# Antibody Fv design against an Actinomycetota single-stranded DNA-binding protein

Target, single-stranded DNA-binding protein: MAATKNAVKKSEQLEEEVDYSLNDLLLRGRVSAPATTKELPSGDKVVEFRLIVTRAEREGVDTLDIAAWSAKIRKVALTLEGDEWIEVSGSIHRRFWQSPTGVASRWQIEAAEIVRL

Starting Fv: VH: DVQLQESGPSLVKPSQTLSLTCSVTGDPSKIQVWSWIRKFPGNRLEYMGYVYESGRAYYNPSLKSRISITRDTSKNQYYLDLNSVTTEDTATYYCANRDGEYWGQGTLVTVSA VL: DIVLTQSPATLSVTPGNSVSLSCRASQSVRQWLHWYQQKSHESPRLLIKYANKLESGIPSRFSGSGSGTDFTLSINSVETEDFGMYFCQQSFGTSYTFGGGTKLEIK

Predicted starting complex, target first:
Amino acid sequence: MAATKNAVKKSEQLEEEVDYSLNDLLLRGRVSAPATTKELPSGDKVVEFRLIVTRAEREGVDTLDIAAWSAKIRKVALTLEGDEWIEVSGSIHRRFWQSPTGVASRWQIEAAEIVRL
Amino acid sequence: DVQLQESGPSLVKPSQTLSLTCSVTGDPSKIQVWSWIRKFPGNRLEYMGYVYESGRAYYNPSLKSRISITRDTSKNQYYLDLNSVTTEDTATYYCANRDGEYWGQGTLVTVSA
Amino acid sequence: DIVLTQSPATLSVTPGNSVSLSCRASQSVRQWLHWYQQKSHESPRLLIKYANKLESGIPSRFSGSGSGTDFTLSINSVETEDFGMYFCQQSFGTSYTFGGGTKLEIK
Repeated sequence: MAATKNAVKKSEQLEEEVDYSLNDLLLRGRVSAPATTKELPSGDKVVEFRLIVTRAEREGVDTLDIAAWSAKIRKVALTLEGDEWIEVSGSIHRRFWQSPTGVASRWQIEAAEIVRL
Repeated sequence: DVQLQESGPSLVKPSQTLSLTCSVTGDPSKIQVWSWIRKFPGNRLEYMGYVYESGRAYYNPSLKSRISITRDTSKNQYYLDLNSVTTEDTATYYCANRDGEYWGQGTLVTVSA
Repeated sequence: DIVLTQSPATLSVTPGNSVSLSCRASQSVRQWLHWYQQKSHESPRLLIKYANKLESGIPSRFSGSGSGTDFTLSINSVETEDFGMYFCQQSFGTSYTFGGGTKLEIK
């Protein structure tokens, strides 16, 4: 019984792989309350605040968690006052941590730019 | 006080790249976002795009495949590159801050064989 | 793209009279609508930002109103230096657009 040869055409793997990912956000809203600084065990610093964004076609607001990691953006974030209107550009990331009831998570926006309106 | 000045060629041939520079003088420290706008014959304005101090840029979708807006913050200069131009790109080109408070005087660029 | 439609295309007025210029957006731009003046051989000049905020140095005879899709620029008692082109511009989202303009000319 002759073995059947599996013809697999592999020549088309020479093309560069394309990563279609995009994670790019632009937000405009008002600052909920002054930002707070956290220092991680690594010694890294992050500045956090919340941005309030009204919903376009329905009632209510979204209260969005914003993080500033770079020194430049942390400095700006620490000057923000409650109810101040700003524009934030950046990326959104899901953060995980261990809690007493298991693994918890939240979405957090990492700010690349903060511009006052 | 801030002043903007466009510079570059006034004549470009079809299929070439149009390259313009916006030079900023005065105290631009409060300006974080810089724009390019053009005015066609017939008084039609087009917002071409803008760039943040970080280098993050947003472009008019009709130009996305041909346009690049960049900056050199150490020189207080902002750049427009528009590839593969045609006669339809003939316009007066302006740099401005995104909020529209400061404008260059504009530079006429003609695309012609 | 958000299309801004300005009307009328041309508006003839005698100095001293008041006028209103219309800008209509193809979808809501909320308050992210700005008005510019451009005279012959000059760069655009910001008049009104965020629909109704008068820019510093602009005469108080200029005012803006509206939100969402319908916006108006009003000029009380037009002066001879007011003749020229007027454009609305939206900055909602990431892709900004201008209206086609209204030419304000002497009657």

The site spanned target strands carrying L26, R28, E87, S89 and A112 to R116, loop residues including D24 and L117, and a helix bearing K72, I73 and V76. Binder residues are marked heavy or light, and all others are the target's; numbering is sequential along each chain. All structures and outcomes were computed rather than measured, so every statement about binding is a prediction.

1. Swapping Y to R at heavy position 58 and S to W at light position 91 gave a predicted gain. Heavy Y58 had only grazed the target; arginine formed a salt bridge with D24, hydrogen-bonded to S89 and the L25 backbone, and lay against L26. Light W91 kept a backbone hydrogen bond to R28 and added packing against R28 and L117. Either could have helped, and both entered the running best.

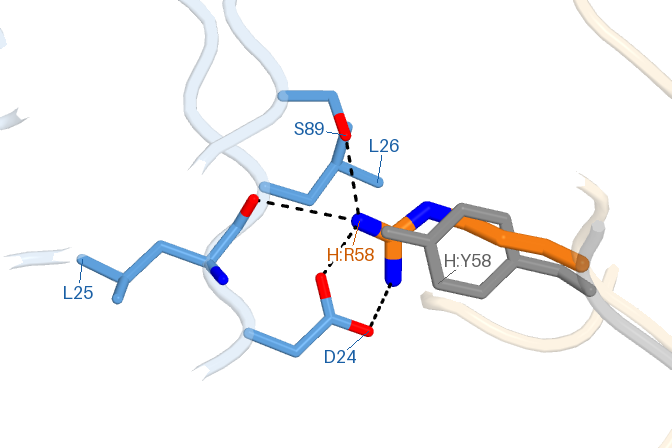
Y to R at heavy position 58, with the old side chain gray, the new one orange, and target D24, L25, L26 and S89 blue. The close-ups each come from a single predicted structure, whose polar contacts are dashed; a bond that most other predictions lack is treated as absent in the text.

2. P to T at heavy position 28 left predicted affinity essentially unchanged. Neither residue made lasting target contact, and proline stayed.

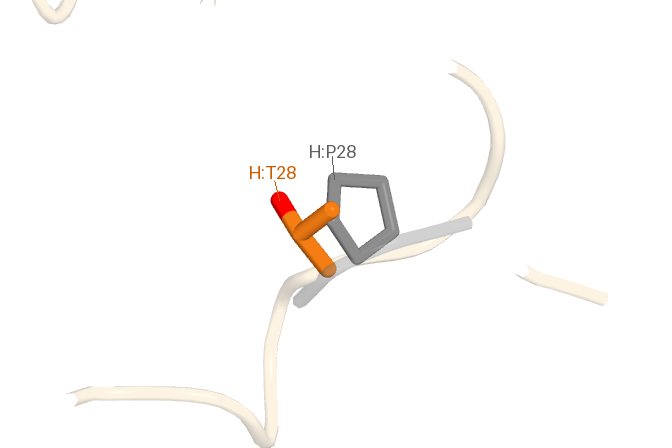
P to T at heavy position 28, with no target residue nearby.

3. This candidate combined heavy swaps Q to F at position 32, Y to R at 52 and S to Y at 54 with R to S at light position 30. The predicted loss was large. The original residues had contacted T54, E87, E113 and V115, among others, but no reliable complex emerged to show which change mattered.

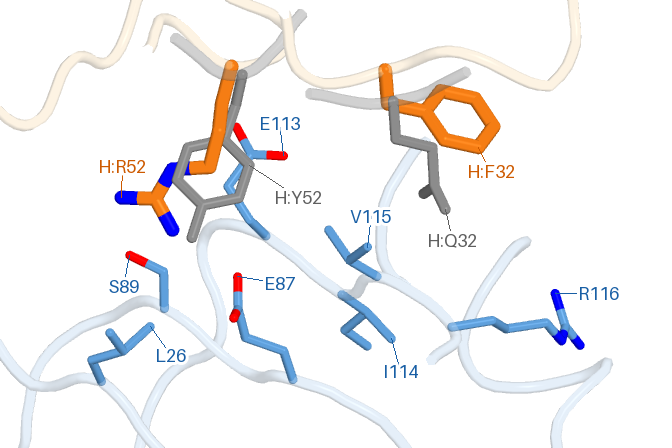
Y to R at heavy position 52 and Q to F at 32, overlaid on the earlier pose near target E87, E113 and V115.

4. R to N at heavy position 98 was predicted to impair binding. Arginine had paired with E87 despite sitting near the positive R28, whereas the shorter, neutral asparagine only brushed V115. The salt bridge apparently outweighed the repulsion, and new contacts elsewhere did not compensate.

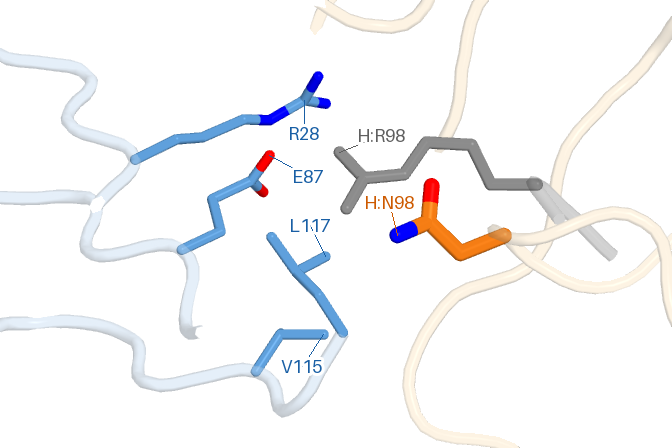
R to N at heavy position 98, with target R28, E87, V115 and L117.

5. With heavy swaps Q to P at position 32, R to V at 56 and R to F at 98, plus Y to D at light position 96, predicted affinity decreased sharply. The Fv could not be placed with confidence. Removing the arginines that had paired with D24 and E87 was one plausible cause.

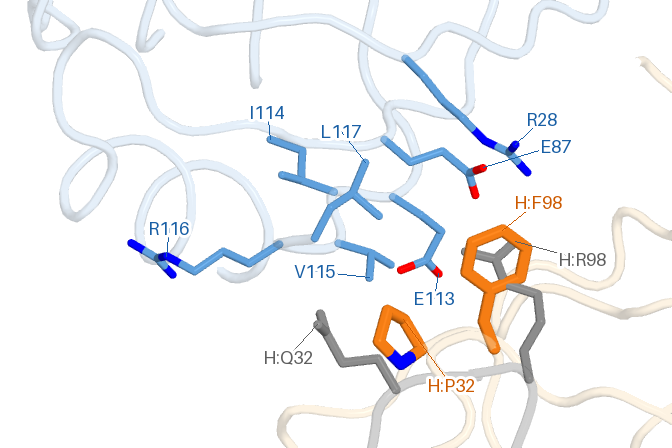
R to F at heavy position 98 and Q to P at 32, near target R28, E87 and V115.

6. S to A at heavy position 54 was predicted to improve binding and joined the running best. Serine's side-chain hydrogen bond to E113 gave way to backbone bonds from heavy A54 and heavy G55. Some contacts with L25 and R28 disappeared, but the loop may have settled more favorably around E113.

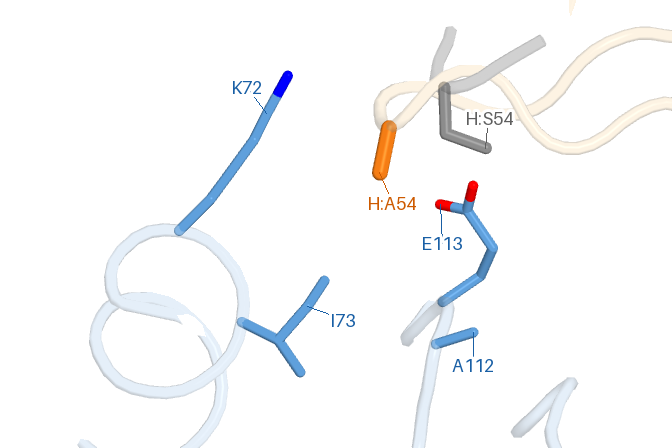
S to A at heavy position 54, beside target K72, I73, A112 and E113.

7. Q to K at heavy position 32 and F to Y at light position 92 produced a predicted loss. Glutamine had rested against V115 and R116 and hydrogen-bonded to the R116 backbone; lysine held no stable contact, perhaps disfavored by R116's positive charge. Light Y92 also lost the backbone bond to R28.

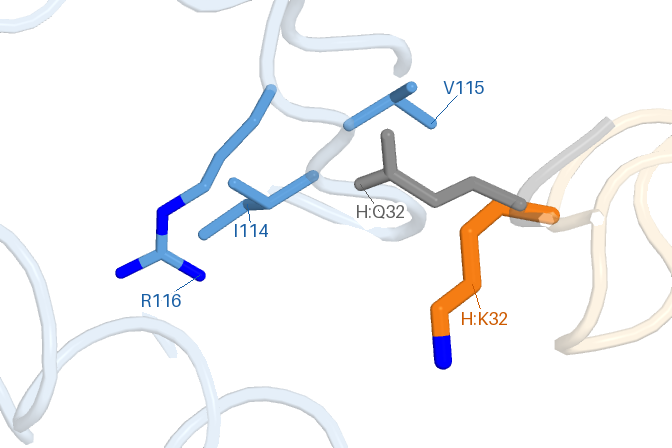
Q to K at heavy position 32, with target I114, V115 and R116.

8. After R to T at heavy position 56, predicted affinity increased, and the swap was kept. Arginine had reached widely, pairing with D24 and touching S89, G90, A112 and E113. Threonine concentrated on E113 through packing and both backbone and side-chain hydrogen bonds. Heavy R58 regained its bond to the L25 backbone, suggesting that the two arginines had crowded each other.

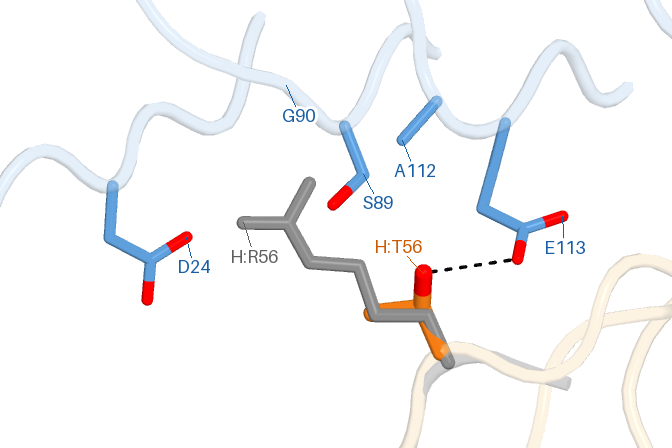
R to T at heavy position 56, near target D24, S89 and E113.

9. Heavy swaps A to S at position 54, T to R at 56 and R to Y at 98, with R to S at light position 30, were predicted to diminish binding greatly. Heavy R56 only skimmed the surface, and the loop's backbone bonds to E113 vanished. Heavy Y98 hydrogen-bonded to R28 and E87 but offered no salt bridge. Undoing the earlier gains probably contributed.

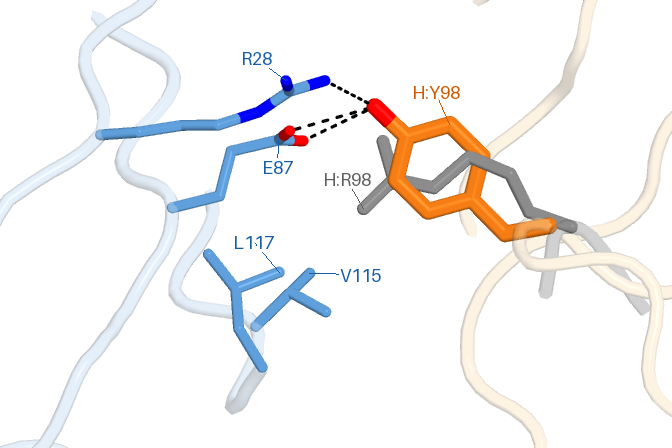
R to Y at heavy position 98, with target R28, E87, V115 and L117.

10. Alone, F to Y at light position 92 made no appreciable difference to predicted binding and was not kept. The bond to R28 persisted, since it came from the backbone. This pointed to heavy K32 as the likelier liability in candidate 7.

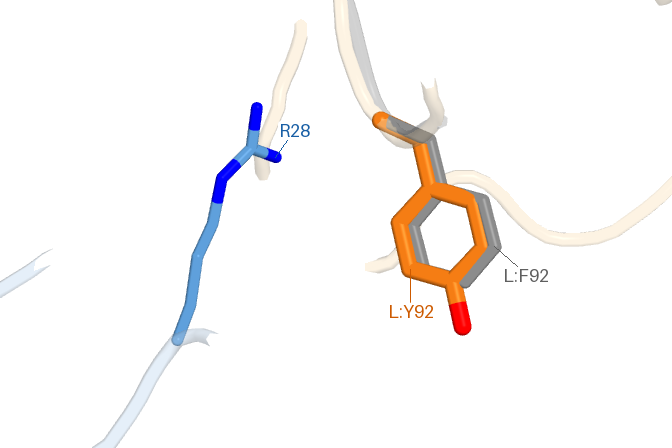
F to Y at light position 92, beside target R28.

11. Y to W at heavy position 52 brought a large predicted loss. Like tyrosine, tryptophan hydrogen-bonded to E87 and covered S89 and E113, but it traded V115 for L26. Heavy Q32 lost its bond to the R116 backbone, and heavy R58 its bond to S89, so the bulkier ring may have disturbed the surrounding fit.

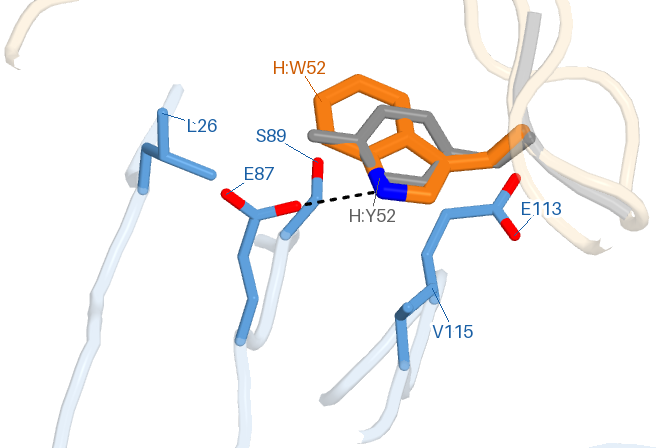
Y to W at heavy position 52, among target L26, E87, S89, E113 and V115.

12. Y to H at heavy position 52 and W to Y at light position 32 were predicted to impair binding severely. The smaller rings may have covered less of the surface around E87 and V115, and around R28 and L117, respectively, but the model was too uncertain to confirm this.

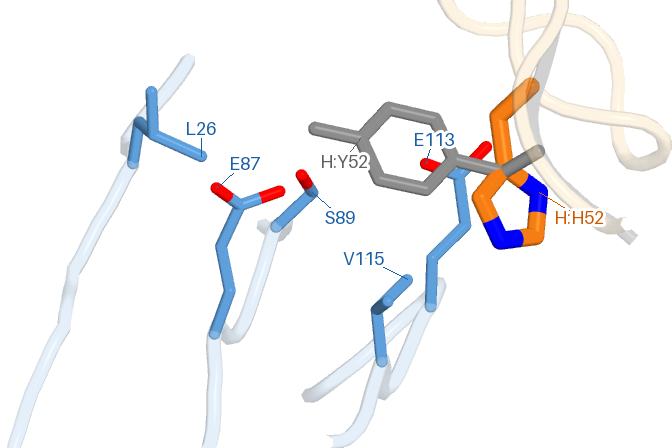
Y to H at heavy position 52, near target E87, S89, E113 and V115.

13. This candidate carried heavy swaps Y to K at position 52 and R to P at 98, and light swaps R to L at 30 and G to S at 93. Predicted affinity decreased steeply, with no dependable binding geometry. Both original heavy residues had engaged E87, while the light ones hardly met the target, making the heavy swaps the likelier causes.

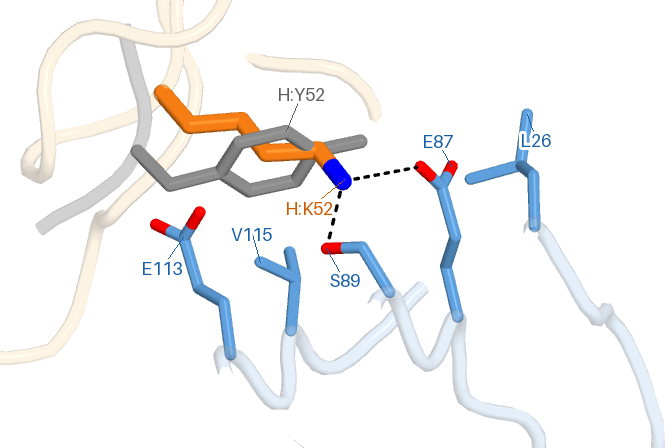
Y to K at heavy position 52, near target E87, S89, E113 and V115.

14. Heavy swaps Q to E at position 32, A to Y at 54 and R to K at 58, with W to Y at light position 91, were predicted to diminish binding. Heavy E32 preserved glutamine's contacts, heavy Y54 added packing against the helix, and light Y91 still held R28. Heavy K58 kept the D24 salt bridge but lacked arginine's hydrogen bonds to L25 and S89, a possible cost alongside the lost bond from light F92 to R28.

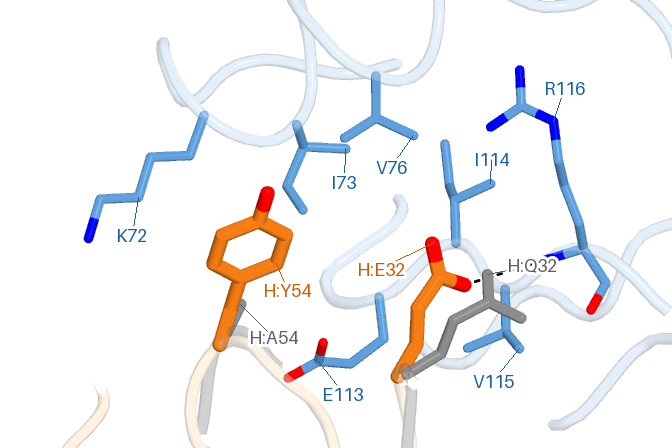
A to Y at heavy position 54 and Q to E at 32, near target K72, I73, V76, E113 and V115.

15. Combining heavy swaps E to D at position 53, A to S at 54 and R to Y at 58 with W to G at light position 91 gave a large predicted loss. Heavy D53 scarcely reached K72, which glutamate had contacted, and heavy Y58 gave up the polar network with D24, L25 and S89. Heavy S54 and light G91 retained their backbone bonds, so the other two swaps seemed more suspect.

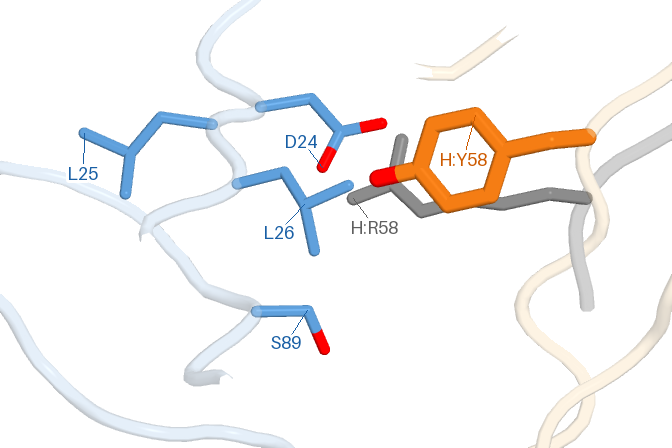
R to Y at heavy position 58, with target D24, L25, L26 and S89.

16. Heavy swaps S to E at position 29 and E to W at 53, with light swaps F to Y at 92 and T to S at 94, were predicted to boost binding. All entered the running best. Where glutamate had met only K72, heavy W53 spread across K72, I73 and V76 and hydrogen-bonded to the I114 backbone. Heavy E29 made no lasting contact, light Y92 kept its bond to R28, and light S94 eased away from L26. Covering the helix's nonpolar patch was the likeliest explanation, though it was not tested alone.

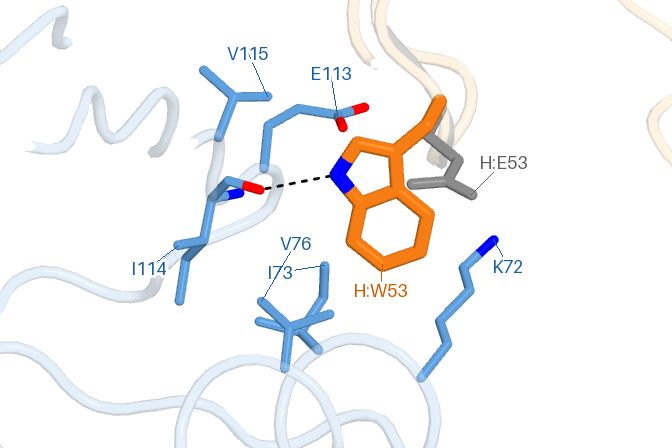
E to W at heavy position 53, near target K72, I73, V76 and I114.

17. With heavy swaps W to E at position 53 and A to S at 54, predicted affinity decreased greatly. The helix packing and I114 bond disappeared, as did the backbone bonds from heavy positions 54 and 55 to E113. This fitted a role for tryptophan, although serine probably shared in the loss.

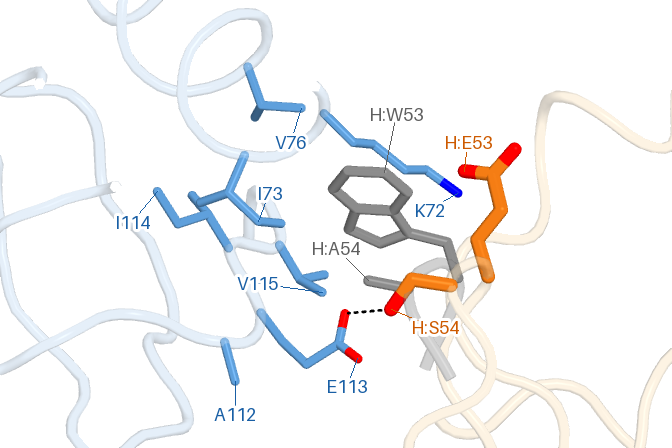
W to E at heavy position 53 and A to S at 54, near target K72, I73, V76 and E113.

Candidate 16 was the overall best, with a confidently modelled interface and a large predicted gain over the start. It carried heavy E29, W53, A54, T56 and R58, and light W91, Y92 and S94.

Final Fv: VH: DVQLQESGPSLVKPSQTLSLTCSVTGDPEKIQVWSWIRKFPGNRLEYMGYVYWAGTARYNPSLKSRISITRDTSKNQYYLDLNSVTTEDTATYYCANRDGEYWGQGTLVTVSA VL: DIVLTQSPATLSVTPGNSVSLSCRASQSVRQWLHWYQQKSHESPRLLIKYANKLESGIPSRFSGSGSGTDFTLSINSVETEDFGMYFCQQWYGSSYTFGGGTKLEIK

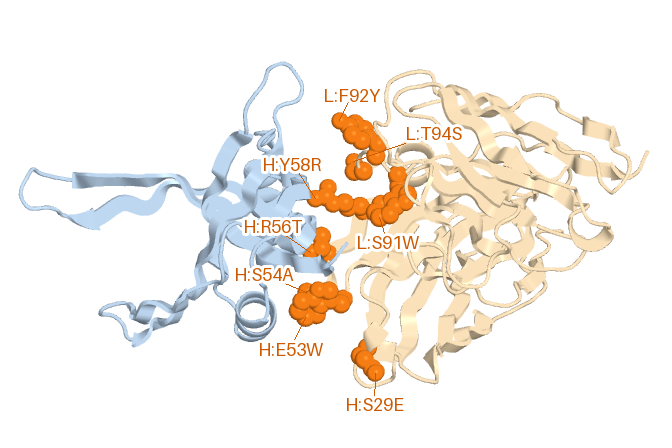
The whole final complex, with the target pale blue, the binder pale orange and side chains changed from the start as orange spheres.

The predictions favored an interface centered on CDR-H2: tyrosine at heavy 52 over E87 and V115, probably a large aromatic at heavy 53 against the helix, compact alanine and threonine at heavy 54 and 56 around E113, and arginine at heavy 58 linking D24, L25 and S89. Beyond that loop, they favored arginine at heavy 98 for E87 and glutamine at heavy 32 for V115 and R116. Light W32 and light W91 supplied aromatic packing against R28, which the CDR-L3 backbone also held.

The predictions argued against tryptophan at heavy 52, serine at heavy 54, arginine at heavy 56 and removing the charge at heavy 98. With less certainty, because other swaps accompanied them, they also disfavored lysine at heavy 32, histidine or lysine at heavy 52, and replacing heavy R58.